User: The target is a pectinesterase inhibitor domain-containing protein from Linum tenue.

Target sequence: MEDLVGVSMKLTARNATRIVKRISRMLITRGAAMDPYCRHALGDCLELYADAKGELNDAAKDVFEYRDCFKANVEVSAAMDSASTCEDGFRERRYRSGHPLAVENEVFFRLTAVLLSFINMLHYN

Starting minibinder: MSLAEEFEEAAEKAFEVVDEARERGVGEEEASYYYSKVLKAMEDGDLEEAVKIFREMADEIEKLIE

Predicted starting complex, target first:
């Protein structure tokens, strides 16, 4: 089980890093020509996914160094909320379909869901 | 190479291919299909199957770029 948690956590953190890079590239290359509301939503998502990467790093320490699955669960849940919050930001601006992060948000949400299920199976105590 | 290392390597390759396809405006449906299969295998704890699916994902989506 620890191996599943380990690989899932690394995968999820890499995915967050790749999403941050993708957003940064879009803002640099297309930002000036981009619809201002889309650009603002992307900027919000950039911050959300950067925070999620930090939360996943903290969750890894809590599982493997401190054996605190409850705290790790809270941190991964916060990372999961980053995907939901990013998606809601686009929906609030009426970019329900065709927005640039739809696939990324769905995949990250599901990756964090899988990770949470593995953490709940560890049963250190 | 351990199964965990195979998983990490296969995932990284698949992500590189998906990112390139997405930048060219292709592969969205294929990526969603393979991500669903990988996530199912991971939920089942079947890392060998997850590696196989990531490798298939990379191979099939790379064809769309060429």

Advisor: All structures and binding effects here are computed predictions, not laboratory measurements.

User: Is the A4W and R22Q variant worth synthesizing for tighter binding?

Advisor: No, it is predicted to bind far worse, with no reliable pose. Binder A4 only grazes target V7, while binder R22 forms a salt bridge with target E104, touches V103 and sits near the target's own R22. Added bulk or lost charge could be responsible.

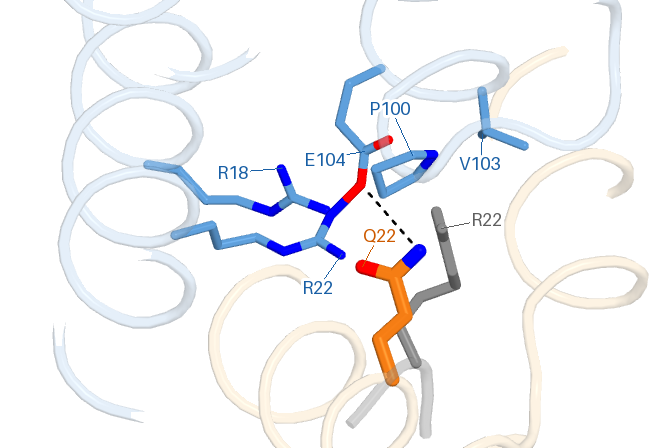
R22Q near target R22, V103 and E104, with the old side chain gray, the new one orange and target residues blue. In every panel, a dashed line is a polar contact in that particular model; only those that persist from model to model count as bonds in the text.

User: Does F15Q compromise binding relative to the baseline?

Advisor: No, it is a predicted improvement and becomes the baseline. On helix 1, F15 lies against target L11 and R18; glutamine keeps only R18, while binder M42 gains target F118 and binder E8 settles against target K10. A flexible polar side chain may suit this partly charged patch better than a ring.

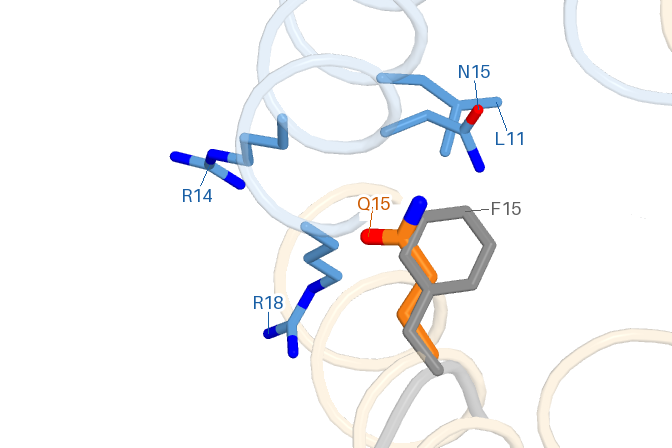
F15Q with target L11, R14, N15 and R18.

User: Q15I with D19E: keep or toss?

Advisor: Toss; predicted binding falls sharply, and the binder's placement becomes uncertain. Both original residues touch target R18, D19 through a salt bridge. A branched hydrophobe or a longer acid might fit poorly there.

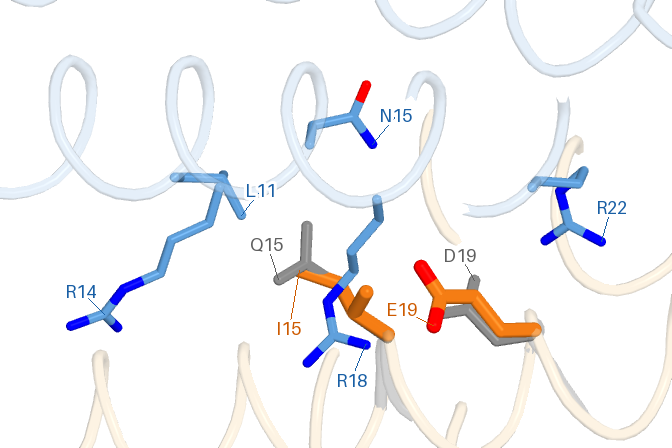
Q15I and D19E laid onto the earlier pose, near target R14, R18 and R22.

User: Is R22Q with F54L worth making?

Advisor: No, expected binding is much worse, with no convincing pose. The pair removes the bridge to target E104 and shrinks the helix 3 residue touching target L11. R22Q has now appeared in both this round and the first, but never alone, so blame is unsettled.

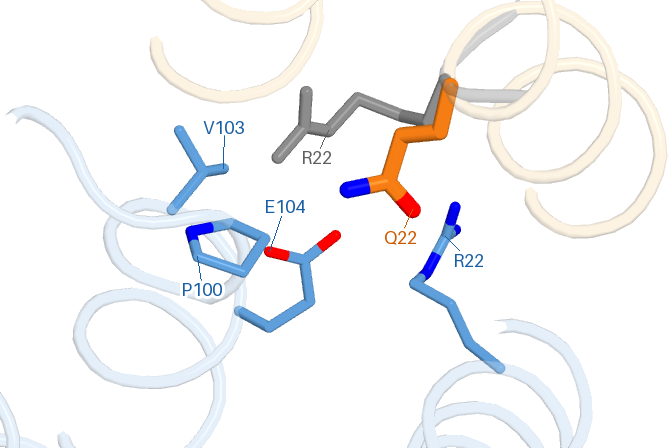
R22Q laid onto the earlier pose, near target R22, V103 and E104.

User: Does A31D with F54W compromise binding?

Advisor: No, it roughly matches the baseline in prediction and is not carried forward. Binder A31 has no steady contact, whereas D31 bridges to target R18 and touches V103. W54 keeps target L11. Meanwhile binder Q15 shifts from target R18 to R14, and binder L47 loses target V7, so gains and losses may cancel.

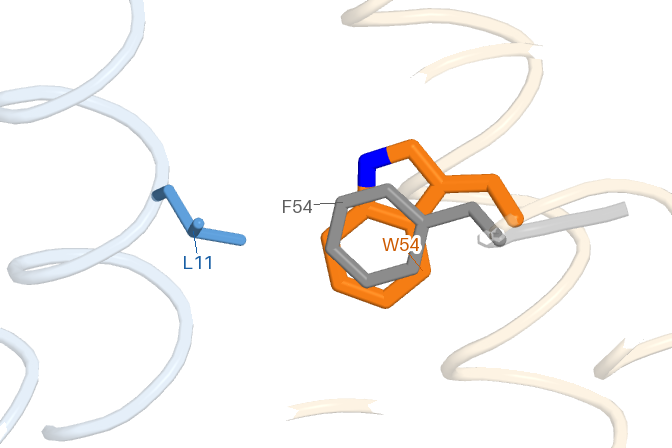
F54W beside target L11.

User: E28R with F54Y: keep or toss?

Advisor: Toss; modelled binding is far worse, and no dependable pose emerges. Binder E28 rests against target V103, and F54 against target L11. Reversing a charge near an arginine-rich face could hurt, as could putting a hydroxyl into a hydrophobic contact.

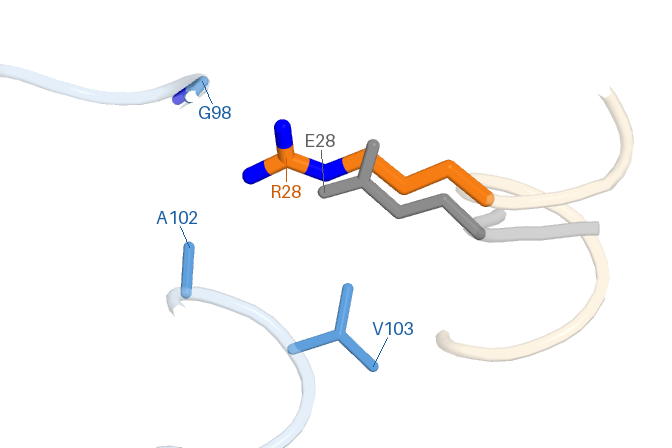
E28R near target G98, A102 and V103.

User: Is E8A worth synthesizing?

Advisor: No, it is predicted to bind far worse, with no trustworthy placement. Binder E8 lies along target K10 and forms a salt bridge with it. Alanine offers neither reach nor charge, and this lone edit suggests that the pairing is an anchor.

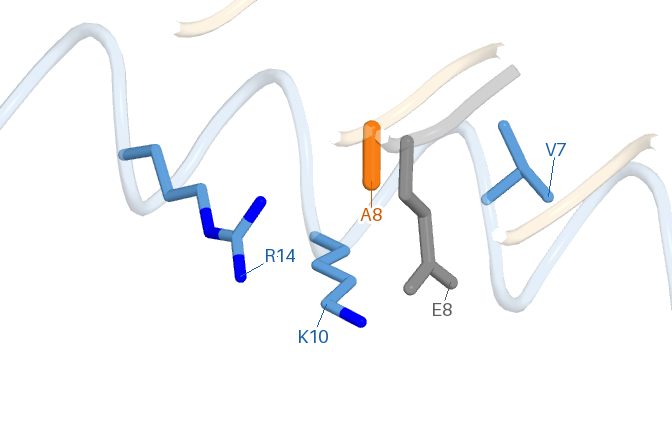
E8A near target V7, K10 and R14.

User: Does E23D with E28S compromise binding?

Advisor: No, predicted binding improves, and both edits join the baseline. Binder E23 bridges to target R25, while the shorter D23 engages target R22 too. S28 only brushes target V103, and binder S32 gains a hydrogen bond to target E106. Better charge pairing is plausible, though neither edit is isolated.

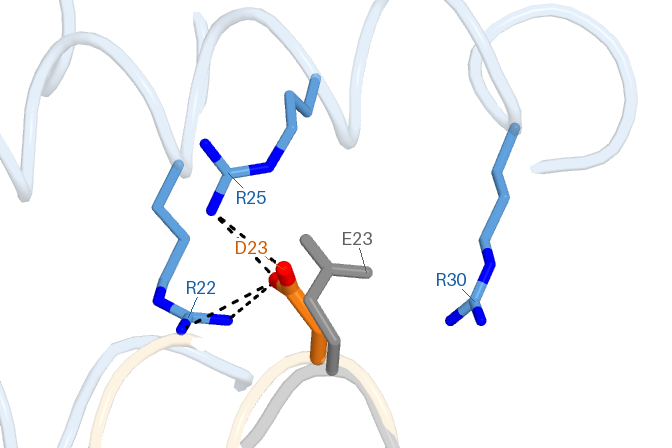
E23D with target R22, R25 and R30.

User: D19Q: keep or toss?

Advisor: Toss; computed binding worsens. Binder D19 forms salt bridges with target R18 and R22. Glutamine still touches and hydrogen-bonds to R18, but loses the bridges. New contacts elsewhere, including binder E12 with target R14, apparently cannot replace that charge.

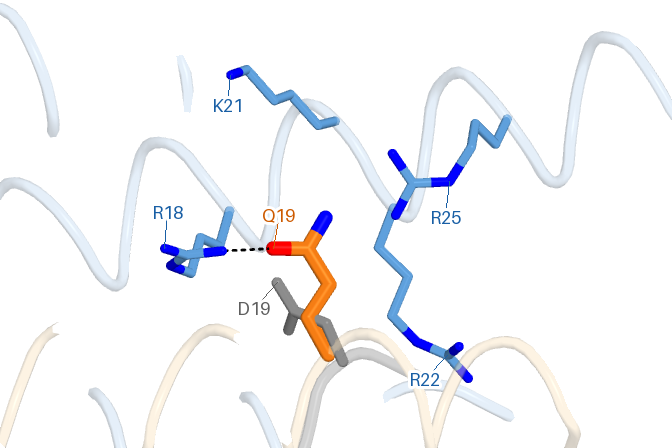
D19Q near target R18, R22 and R25.

User: Is E8W with D23Q worth making?

Advisor: No, binding is expected to be much worse, and the pose is unresolved. The pair removes the acid facing target K10 and the acid facing target R22 and R25. Either loss could matter.

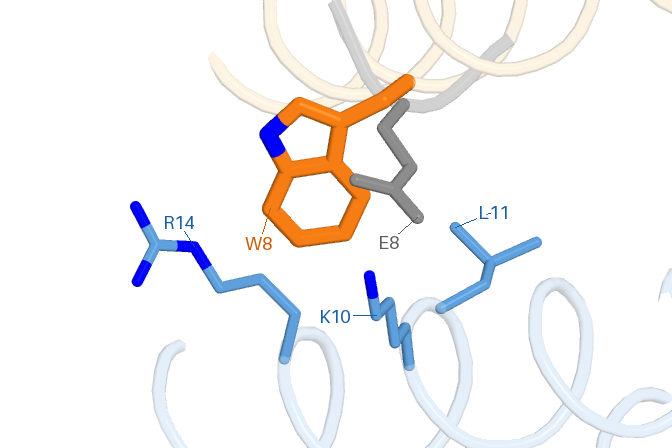
E8W near target K10, L11 and R14.

User: Does E16D with G45K compromise binding?

Advisor: No, it is a predicted improvement, and both edits enter the baseline. Binder E16 scarcely reaches target R18, but D16 forms a salt bridge with it. In the binder's loop, G45 just skims target L4, whereas K45 lies against L4 and M121, probably using its hydrocarbon stem. Binder R22 also gains a hydrogen bond to the backbone of target P100 and binder M42 contacts target V114, while the S32 hydrogen bond disappears. The credit cannot be divided.

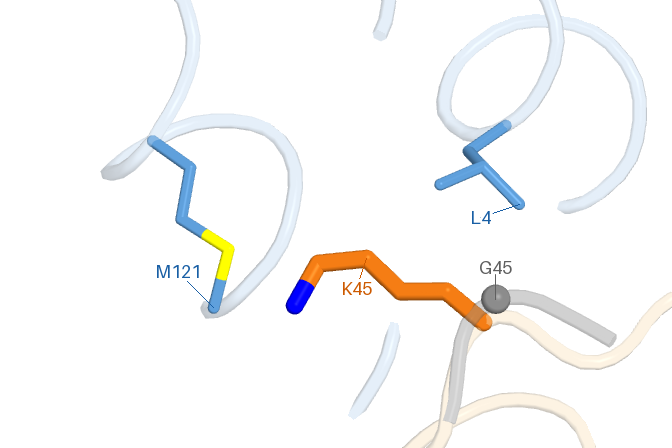
G45K with target L4 and M121.

User: F7L with E43D: keep or toss?

Advisor: Toss; predicted binding worsens. Binder F7 covers target V7 and L11, but leucine reaches only V7. E43 rests on target V114, while D43 merely grazes target S117. Binder M42 and L47 also lose hydrophobic contacts, so the smaller side chains probably loosen the fit.

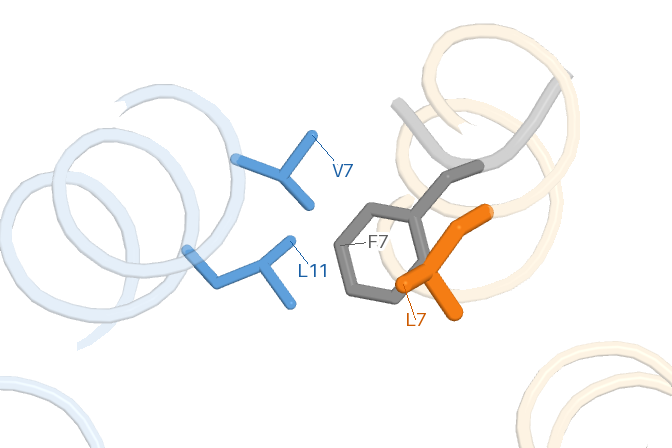
F7L with target V7 and L11.

User: Is E8F worth synthesizing?

Advisor: No, it is predicted to bind worse. The ring touches target V7 and K10 but cannot form glutamate's salt bridge, and binder M42 loses target F118. The drop is milder than with alanine in the earlier baseline, suggesting that bulk partly substitutes for charge.

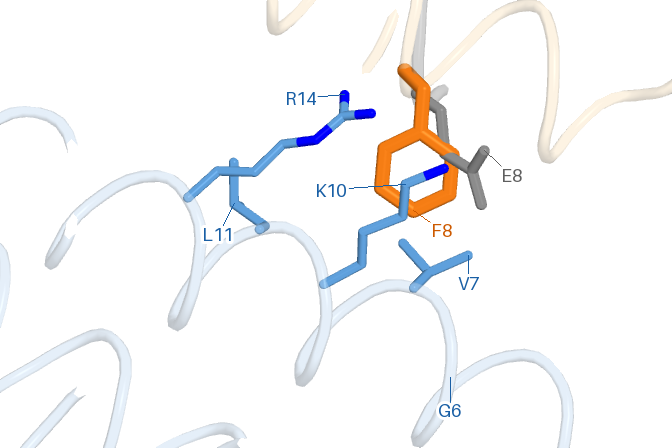
E8F near target V7, K10 and L11.

User: Does R22F compromise binding?

Advisor: No, predicted binding is about equal, and the baseline stays. Phenylalanine gives up the bridge to target E104 and the hydrogen bond to P100, but nestles against target R22, V103 and E104, with a backbone hydrogen bond to that arginine. Positive charge therefore seems dispensable here if a large side chain fills the space.

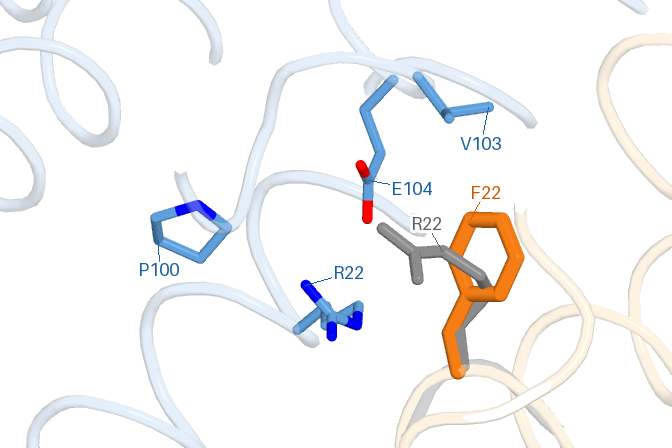
R22F with target R22, P100, V103 and E104.

User: E8F with R22F: keep or toss?

Advisor: Toss; modelled binding worsens. Each ring makes the same contacts as it does alone, and the bridge to target K10 is again missing. Since R22F alone is neutral and E8F alone is worse, E8F is the likely cause.

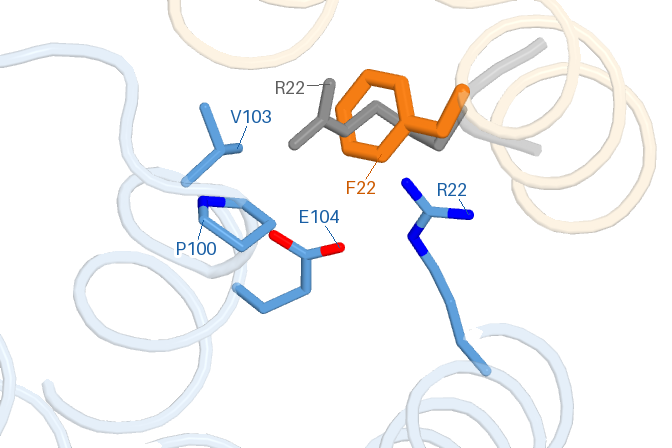
R22F in the double variant, near target R22, V103 and E104.

User: Is E6Q worth making?

Advisor: Probably not; predicted binding looks unchanged, so the baseline stays. Neither glutamate nor glutamine at this helix 1 position makes steady contact with the target.

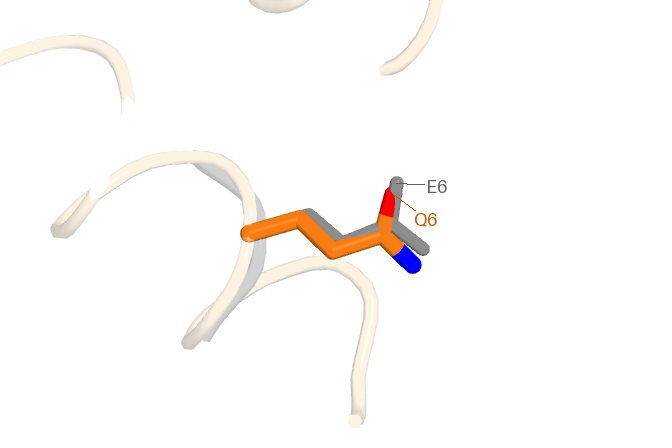
E6Q, with no target residue close enough to draw.

User: Which design is best overall?

Advisor: The one carrying F15Q, E16D, E23D, E28S and G45K. It is predicted to bind far better than the start, with a confidently modelled interface.

Final sequence: MSLAEEFEEAAEKAQDVVDEARDRGVGSEEASYYYSKVLKAMEDKDLEEAVKIFREMADEIEKLIE

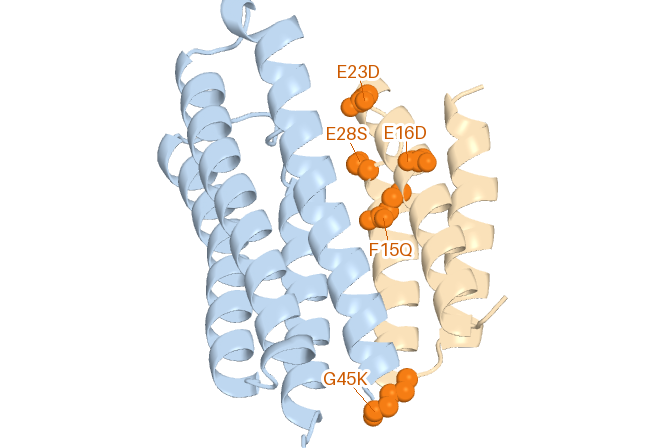
The final complex, with the target pale blue, the binder pale orange and side chains that differ from the start as orange spheres.

User: What does this target want from a binder?

Advisor: The predictions favor acids along helix 1 facing the target's basic residues: binder E8 against K10, D16 and D19 against R18, and D23 against R22 and R25. Single edits support keeping the charge at 8 and 19, and favor glutamine over phenylalanine at 15. Binder position 22 accepts arginine or phenylalanine beside target E104.

The favored design also covers a hydrophobic patch. Binder F7, M42, L47 and F54 gather around target V7 and L11, with M42 extending to V114 and F118, and K45 reaching L4 and M121. On helix 2, Y35, L39 and E43 meet target V107, L111 and V114, while S36 hydrogen-bonds to target R110.

Above all, the predictions argue against neutralizing binder E8 or D19. They also caution against smaller residues at 7 and 43, isoleucine at 15, glutamine at 22, arginine at 28, and leucine or tyrosine at 54, though those edits appear only in pairs.